# Nanobody variants against 50S ribosomal protein L18

The target, 50S ribosomal protein L18 from Mesangiospermae: MATGTSHLLRLLLSCRKITAQVTTSTTNTIIAMASSSEQEFAKLCKAKLNRVPRRRNLWDSKIAYRVGEKLGDRLNEVGVCKVEIDVEEEVNRPVHYRKMVKPLFESVEFKGITVIGAEKLDF

The starting binder, a nanobody (VHH): QLQLVESGGGLVQAGGSLRLSCTASGSTLPMGWFRQGPGKEREFVASIDWSTGKTYYVDSVKGRFTISRDNAKNTLYLQMNSLKSEDTAVYYCAAVWDSGYYISVHWGKGTRVTVSS

Structure prediction before any mutation:
Amino acid sequence: MATGTSHLLRLLLSCRKITAQVTTSTTNTIIAMASSSEQEFAKLCKAKLNRVPRRRNLWDSKIAYRVGEKLGDRLNEVGVCKVEIDVEEEVNRPVHYRKMVKPLFESVEFKGITVIGAEKLDF
Amino acid sequence: QLQLVESGGGLVQAGGSLRLSCTASGSTLPMGWFRQGPGKEREFVASIDWSTGKTYYVDSVKGRFTISRDNAKNTLYLQMNSLKSEDTAVYYCAAVWDSGYYISVHWGKGTRVTVSS
């Protein structure tokens, strides 16, 4: 089964972090990932931890955008130029999350990577 | 409030050239060009990372298109040379906007490029 291999971009969201991972559809092997929990984001996450607002995410659209940039760089390093999202999964997220994650997909696109399905996401 | 105004589209013969421009009102960071041909999905064309100056191009335009920015005019350019009929599309400028509290990507209305054979 050499044809039709696709790369799936999925987001794992919690109040503490956003993780983006890209897997092969046939083996579910992770070929690239990026997360707001990585050390390079420590300064931004530390600033949010010093604030007292309960029930806020420790990541926002800025951090989401930066995670997408890192993922894009890593996809370029492994030679992947096209990924696909599950549009139904993304449009069923709570409205707050949908707005916050959209910049992640856009930053991946700014790295020269086609994100199939991103054009179908609403604000 | 970020506003993007594209210009420079038009009708051109194959092998010709066009220069697109996109003027942004306000501070912008990464900017880029995307295009959507008739009946096709939007595709990435080119982008520039302001902090590093690194540029990215889709393979089909490498060597023919050049992205650049004039910081004094806050204007993004796309020089398109050796145009082909498959380059026919509406070209969109996109820019990252940082409000200080959140980040978003804004899109222009688009400028039409038609390449006749």
């Amino acid at each position: 089964m050499a044809t039709g291999t696709s790369h799936l971009l999925r987001l794992l969201l919690s109040c503490r972090k956003i993780t983006a991972q890209v897997t092969t559809s046939t083996t579910n092997t992770i070929i690239a990932m990026a997360s707001s929990s990585e050390q390079e984001f420590a300064k931004l996450c530390k600033a949010k931890l010093n604030r007292v607002p309960r029930r806020r995410n420790l990541w926002d659209s800025k951090i989401a955008y930066r995670v997408g940039e890192k993922l894009g760089d890593r996809l370029n390093e492994v030679g992947v130029c096209k990924v696909e999202i599950d549009v139904e999964e993304e449009v069923n997220r709570p409205v707050h999350y949908r707005k916050m994650v959209k910049p992640l997909f856009e930053s991946v696109e700014f790295k020269g990577i086609t994100v199939i399905g991103a054009e179908k996401l609403d604000f | 409030q970020l506003q993007l105004v594209e210009s420079g589209g038009g009708l051109v013969q194959a092998g010709g050239s066009l220069r697109l421009s996109c003027t942004a009102s306000g501070s912008t960071l990464p900017m880029g060009w995307f295009r959507q041909g008739p009946g096709k999905e939007r595709e990435f064309v080119a982008s520039i990372d302001w902090s590093t100056g690194k540029t990215y191009y889709v393979d089909s335009v490498k060597g023919r298109f050049t992205i650049s920015r004039d910081n004094a005019k806050n204007t993004l350019y796309l020089q398109m040379n050796s145009l082909k009929s498959e380059d026919t599309a509406v070209y969109y400028c996109a820019a990252v906007w940082d409000s200080g509290y959140y980040i978003s990507v804004h899109w222009g209305k688009g400028t039409r490029v038609t390449v006749s054979s």

The site is mostly helical, with the target's aromatic Tyr65 and Phe110 among charged residues such as Lys62, Glu69, Glu106, Glu109 and Lys111. Numbering runs sequentially along each chain, without an antibody scheme. All structures and outcomes here come from computation, not experiment. Each trial alters the parent, meaning the best design so far, and is compared with it.

1. Binder Gly32 grazes target Phe110, and binder Val96 rests against target Tyr65. Do G32L and V96S together reduce the predicted affinity? Yes, greatly, and the starting design remains the parent. No reliable bound arrangement emerges. Leucine may crowd a space that suits glycine, or serine may give up useful nonpolar contact, but the two effects cannot be separated.

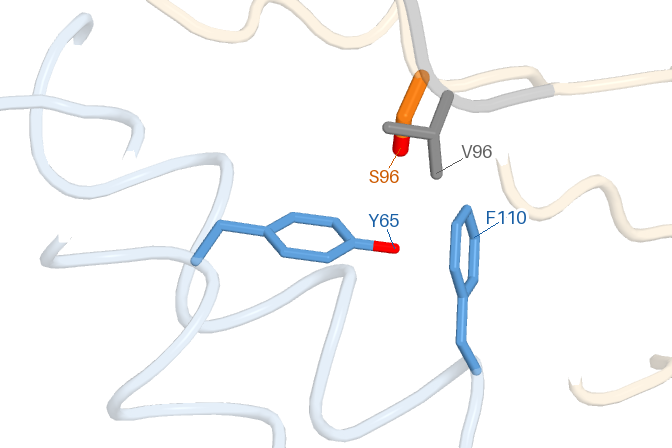
V96S beside target Tyr65 and Phe110, with the old side chain gray, the new one orange and target residues blue. Throughout, dashed lines are the polar contacts of just the one model drawn; the description keeps to bonds found in a majority of the models.

2. Binder Lys54 has no lasting target contact, while the backbone of Gly100 hydrogen-bonds to target Lys62. Would K54S with G100D help or hurt the modelled interaction? Neither, really, so the parent stays. Asp100 only brushes Lys62, and binder Tyr56 loses its hydrogen bond to target Lys111. The backbone of binder Ser99 now bonds to Lys62, which may compensate.

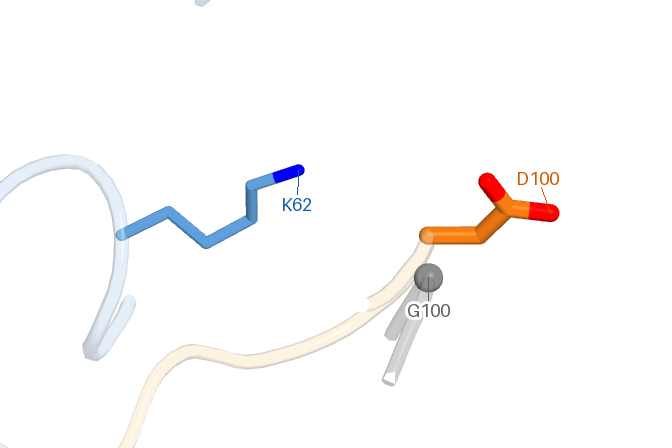
G100D beside target Lys62.

3. Binder Asp49 makes no steady contact. Ile103 lies against target Ser61, Lys62, Tyr65 and Pro103, and its backbone hydrogen-bonds to Ser61. Suppose D49I and I103Q were present: would the binder be predicted to be poorer? Yes, much poorer, and both are dropped. The binder cannot be placed with confidence. Polar glutamine may suit isoleucine's packing role badly, though D49I could also contribute.

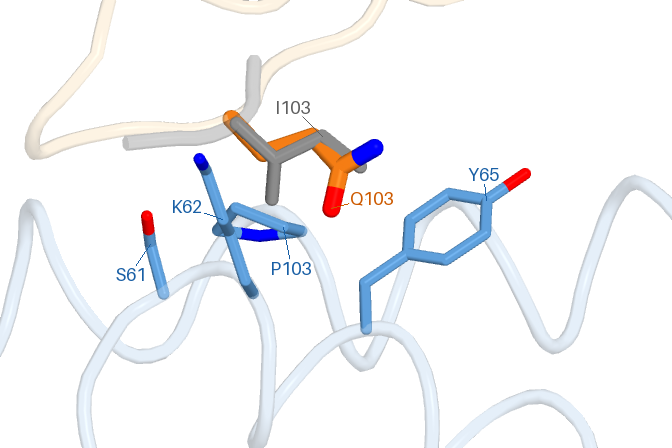
I103Q among target Ser61, Lys62, Tyr65 and Pro103.

4. Binder Pro30 touches target Phe110, and Val96 touches target Tyr65. Do P30Y and V96N reduce the computed affinity? No, they raise it, and this variant becomes the parent. Tyr30 meets target Phe110 and Lys111 and hydrogen-bonds to the lysine, while Asn96 touches both Tyr65 and Phe110. Binder Leu29 gains contact with Tyr65, although binder Phe34 leaves target Glu109. Wider coverage of the aromatic patch probably helps, but neither substitution can be credited alone.

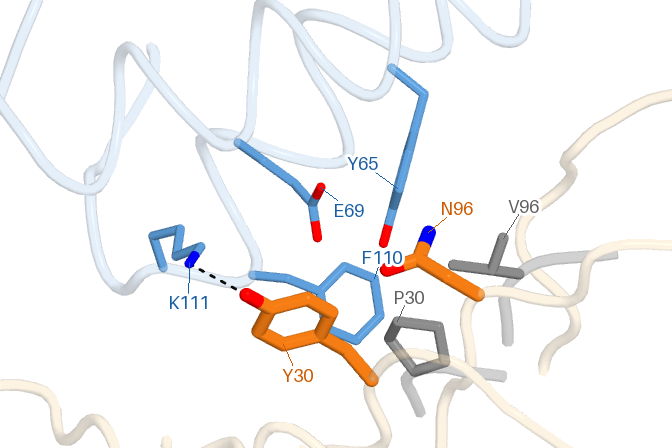
P30Y and V96N with target Tyr65, Glu69, Phe110 and Lys111.

5. Binder Tyr56 lies against target Lys111 and hydrogen-bonds to it. Would Y56H help or hurt the predicted interaction? It hurts badly, so tyrosine stays. His56 still touches Lys111 and bonds to its backbone. Such similar contacts do not explain so large a drop.

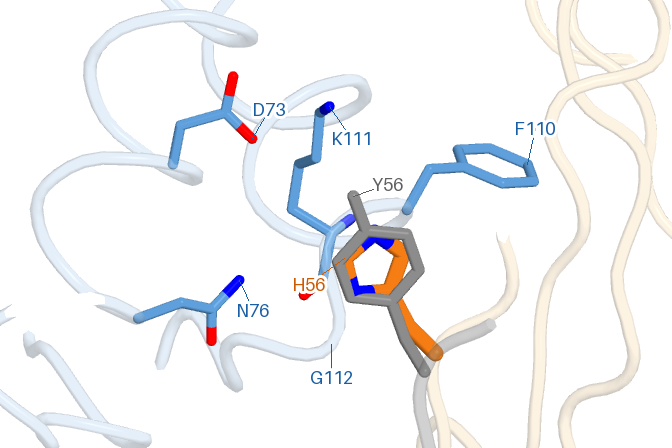
Y56H near target Asp73, Asn76, Phe110, Lys111 and Gly112.

6. Binder Met31 only skims target Phe110. With M31T, would this be a poorer binder in the prediction? Yes, a far poorer one, and the parent is kept. Thr31 has no steady contact. Binder Asn96 gains a hydrogen bond to target Tyr65 but leaves Phe110, binder Leu29 leaves Tyr65, and binder Tyr56 loses its bond to target Lys111. These scattered changes suggest that methionine supports the shape of the binding surface.

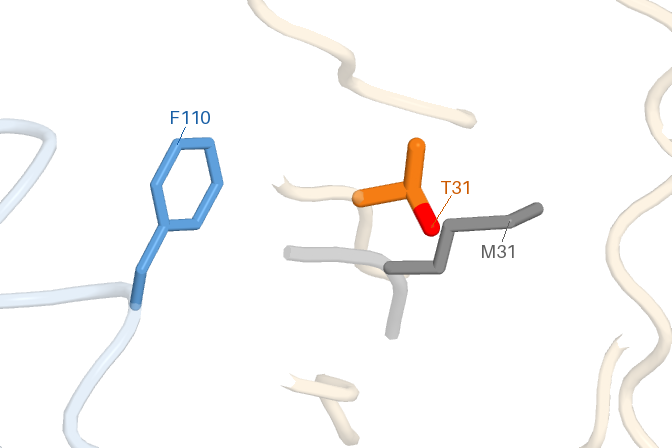
M31T beside target Phe110.

7. Binder Gly100 bonds through its backbone to target Lys62, and Ile103 sits against target Lys62 and Tyr65. Do G100Y and I103Y reduce the expected affinity? Yes, sharply, and neither is kept. Tyr103 retains the packing and adds a hydrogen bond to target Arg66, but Tyr100 scarcely reaches Lys62, and binder Ala94 loses touch with target Phe110. Two bulky rings may shift how the loop sits.

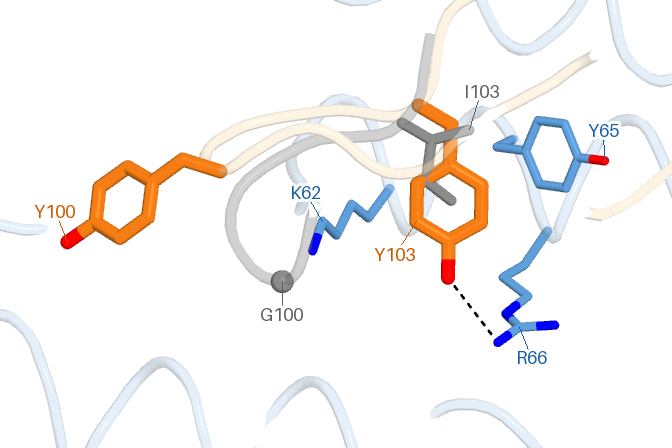
G100Y and I103Y with target Lys62, Tyr65 and Arg66.

8. Binder Met31 grazes target Phe110, while Ser47 nestles against that residue and hydrogen-bonds to its backbone. Would M31V with S47M help or hurt modelled binding? They hurt severely, leaving the parent in place. No dependable complex is predicted. Methionine lacks serine's hydroxyl, and branched valine may disturb the loop as threonine seemed to, so either could be responsible.

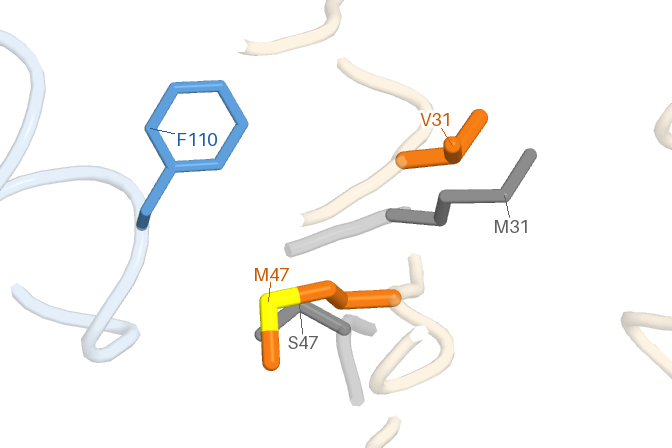
M31V and S47M around target Phe110.

9. Binder Tyr102 makes only glancing contact with target Ser61. Suppose Y102F were present: would predicted binding be poorer? No, about as good as before, and the parent is unchanged. Phe102 touches Ser61 just as lightly, which suggests that the hydroxyl contributes little here.

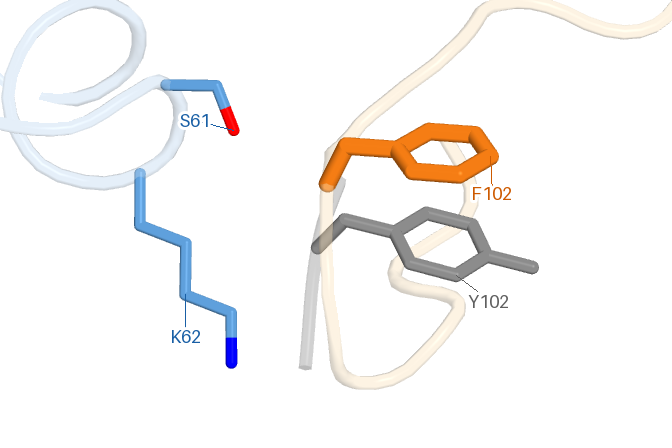
Y102F near target Ser61 and Lys62.

10. Binder Gly32 brushes target Phe110, and Ile103 leans on target Lys62 and Tyr65. Do G32F and I103L lower the computed affinity? Yes, by a wide margin, and both are discarded. The binder's placement becomes uncertain. As in trial 1, position 32 may lack room for a large side chain, although leucine's different branching at 103 could also matter.

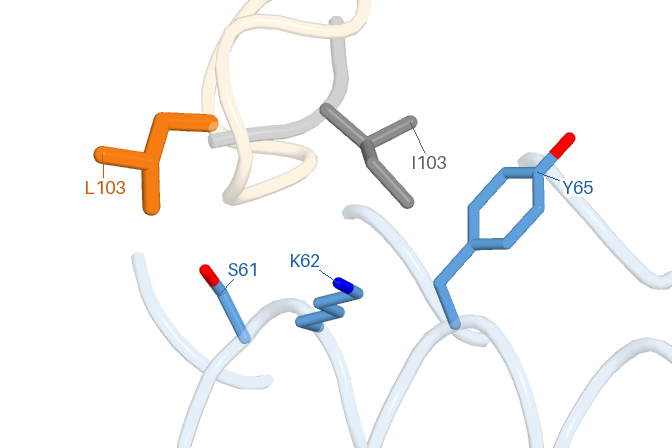
I103L with target Ser61, Lys62 and Tyr65.

11. Binder Tyr30 contacts target Phe110 and Lys111, hydrogen-bonding to the latter, while Ser47 touches Phe110 and bonds to its backbone. Would Y30Q with S47I help or hurt the predicted interaction? They hurt it greatly, so the parent stands. There is no trustworthy complex to inspect. Losing the ring at 30 and trading a small hydroxyl for nonpolar bulk at 47 are both plausible causes.

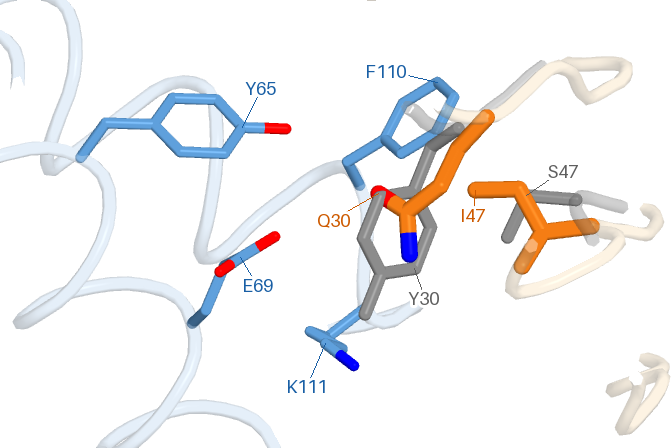
Y30Q and S47I with target Tyr65, Glu69, Phe110 and Lys111.

12. Binder Tyr30 spans target Phe110 and Lys111, whereas Met31 hardly reaches Phe110. Given Y30P and M31N, would a poorer binder be expected? Yes, a much poorer one, and neither carries forward. Pro30 makes no steady contact, binder Leu29 leaves target Tyr65, and binder Asn96 leaves Phe110. New contacts, including Asn31 against Phe110 and a hydrogen bond from Asn96 to Tyr65, apparently fail to replace the lost packing.

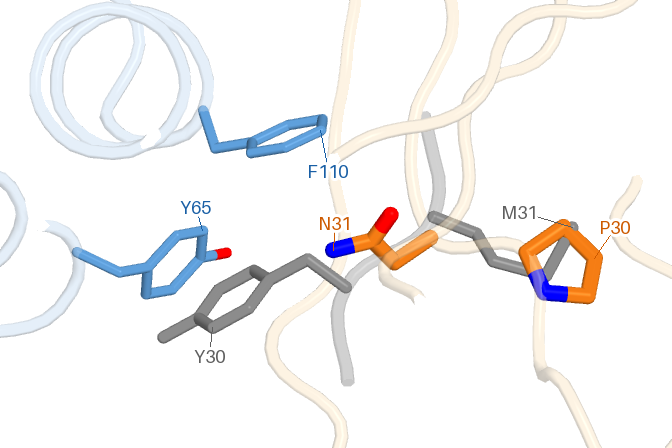
Y30P and M31N near target Tyr65 and Phe110, with the old binder laid onto the new pose.

13. Binder Val105 rests on target Glu106 and Phe110. Does V105R reduce the predicted affinity? No, it raises it, and the substitution joins the parent. Arg105 keeps both contacts, forms a salt bridge with target Glu109 and hydrogen-bonds through its backbone to Glu106. Binder Asn96 also gains a bond to Glu106. Arginine probably suits this acidic stretch because its long stem preserves packing while its positive tip reaches a carboxylate.

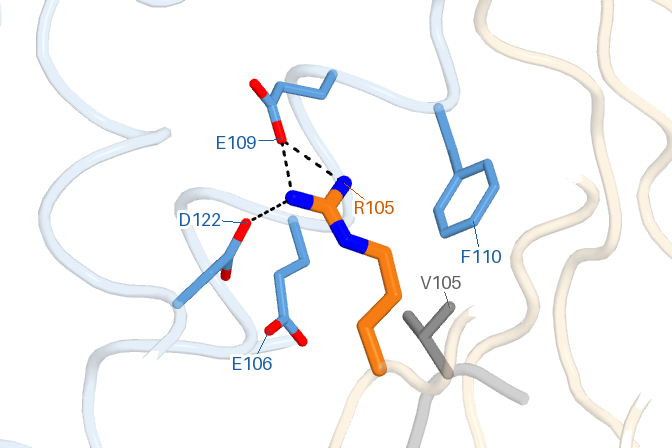
V105R with target Glu106, Glu109, Phe110 and Asp122.

14. Binder Ser47 touches target Phe110 and hydrogen-bonds to its backbone. Would S47Y help or hurt the computed interaction? It hurts a great deal, and serine is retained. Tyr47 still touches Phe110, but the hydrogen bond disappears, as does a salt bridge between binder Arg42 and target Asp122. Tyrosine's hydroxyl probably lies too far out to stand in for serine's.

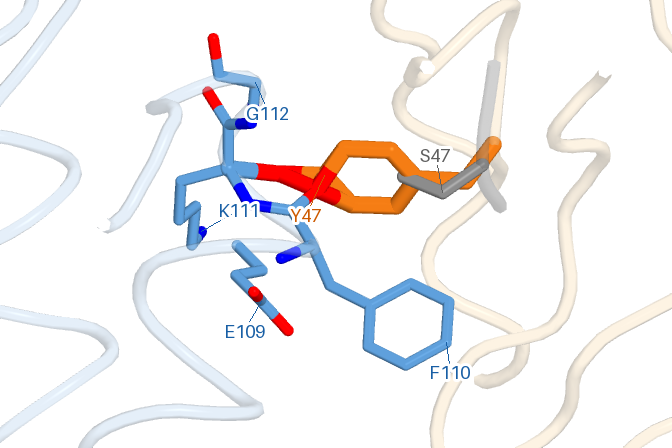
S47Y beside target Glu109, Phe110, Lys111 and Gly112.

15. Binder Asp49 sits near the similarly charged target Glu69. Binder Asn96 touches target Tyr65 and Phe110 and hydrogen-bonds to Glu106. Suppose D49R and N96L were present: would the model show a poorer binder? No, a better one, which becomes the parent. Arg49 forms a salt bridge with Glu69, and Leu96 fits against target Tyr65, Glu106, Ser107 and Phe110. Turning repulsion into attraction and extending the packing likely outweigh the loss of asparagine's bond and of binder Arg42's bridge to target Asp122. Each substitution's share is unknown.

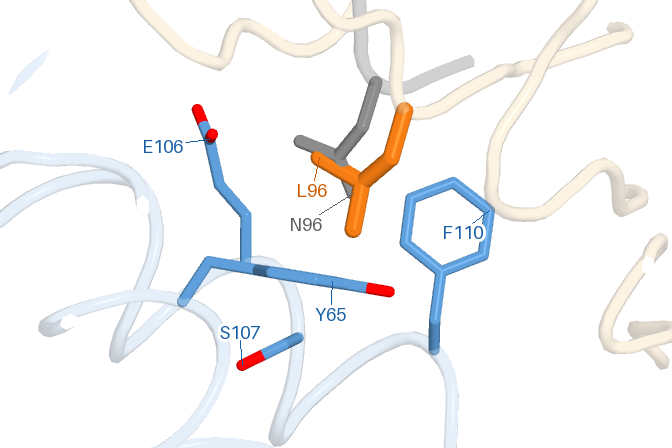
N96L among target Tyr65, Glu106, Ser107 and Phe110.

16. In this parent, binder Ser47 still lies against target Phe110 and bonds to its backbone. Does S47F reduce the modelled affinity? Yes, steeply, so it is set aside. Phe47 keeps the contact without the bond. Binder Phe44 loses Phe110, binder Ile103 loses its bond to target Ser61, and binder Arg49 approaches the positive target Lys111. Binder Gly100 gains a backbone bond to target Lys62, but that seems no substitute for a small hydrogen-bonding residue at 47.

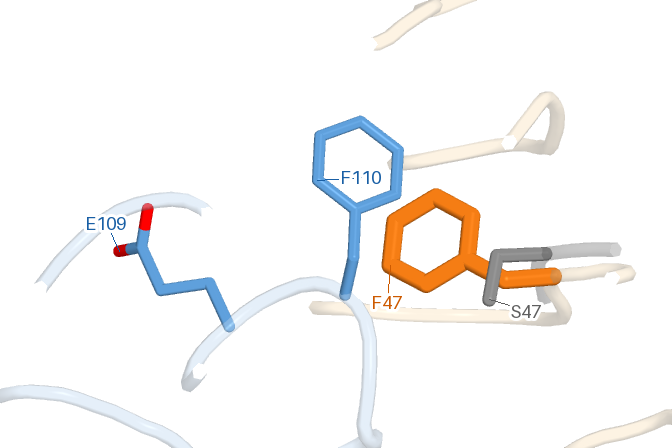
S47F beside target Glu109 and Phe110.

17. Binder Tyr56 lies along target Lys111. Would Y56D help or hurt the expected interaction? Neither, really, and the parent keeps tyrosine. Asp56 forms a salt bridge with Lys111 but sits near the negative target Asp73, while binder Lys54 comes close to Lys111. Attraction and repulsion may roughly cancel. A ring is evidently not essential here, which leaves histidine's result in an earlier parent unexplained.

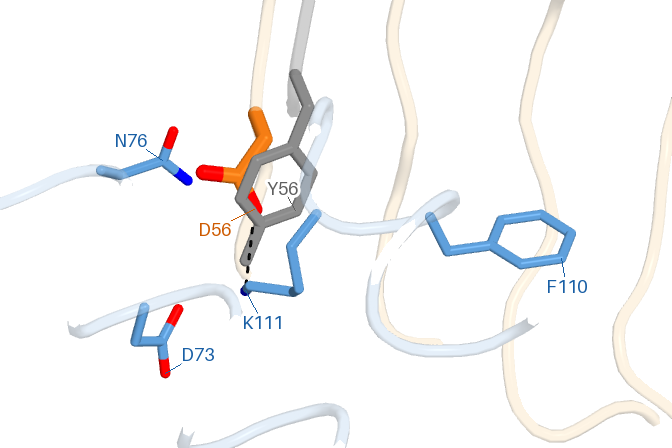
Y56D near target Asp73, Asn76, Phe110 and Lys111.

18. Binder Ala94 sits against target Phe110, which Ala95 only grazes. If A94F and A95F were present, would predicted binding be poorer? Yes, far poorer, and both alanines stay. Phe94 touches Phe110, but Phe95 has no steady target contact. Binder Arg105 loses its bridge to target Glu109, and binder Tyr30 and Leu96 lose target Lys111 and Ser107, respectively. The added bulk may push neighboring contacts apart.

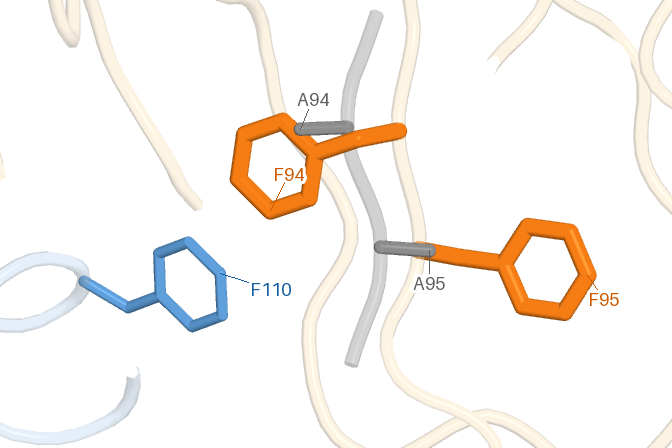
A94F and A95F beside target Phe110.

19. Binder Ala94 again starts against target Phe110, with Ala95 at its fringe. Do A94M and A95F reduce the computed affinity? Yes, they do, and the parent is retained. Met94 touches Phe110, Phe95 skims it, and binder Ile103 loses its backbone bond to target Ser61. Since A95F is shared with trial 18, the smaller penalty suggests that flexible methionine fits position 94 more easily than a rigid ring.

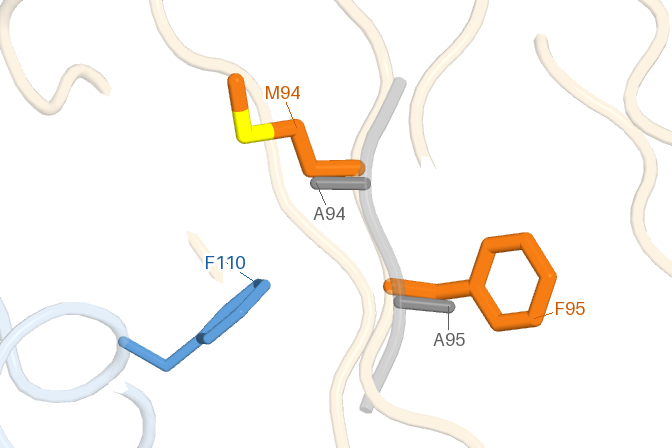
A94M and A95F beside target Phe110.

The best design overall comes from trial 15. It carries P30Y, D49R, V96L and V105R relative to the start, ranks far above it, and has a confidently predicted interface.

Its sequence: QLQLVESGGGLVQAGGSLRLSCTASGSTLYMGWFRQGPGKEREFVASIRWSTGKTYYVDSVKGRFTISRDNAKNTLYLQMNSLKSEDTAVYYCAALWDSGYYISRHWGKGTRVTVSS

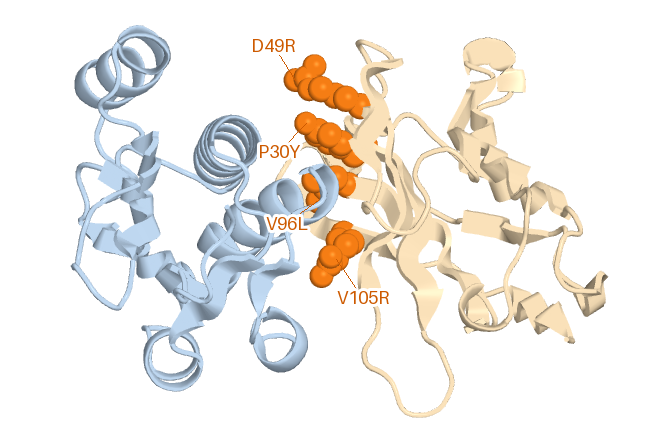
The whole final complex, with the target pale blue, the binder pale orange and side chains that differ from the start as orange spheres.

What does this target want from a binder? The predictions favor close packing around its Tyr65 and Phe110. Binder Tyr30 and Leu96, an aromatic and an aliphatic side chain, each reach both rings. Binder Phe34, Phe44 and Ala94 add contact with Phe110, while Leu29 and Ile103 cover Tyr65. Position 47 favors a small serine that can hydrogen-bond to the target's backbone.

Around this core, the predictions favor complementary charges: binder Arg105 with target Glu109, binder Arg49 with target Glu69, and binder Asp98 with target Lys62. Of the retained substitutions, only V105R shows its benefit in isolation. Y102F, Y56D and the pairing of K54S with G100D are tolerated without gain.

The predictions argue against bulky residues at binder position 47, histidine at 56, replacing Met31, and enlarging Ala94 and Ala95 together. They also favor keeping Gly32 and Ile103, though less certainly, because those residues change only alongside other substitutions.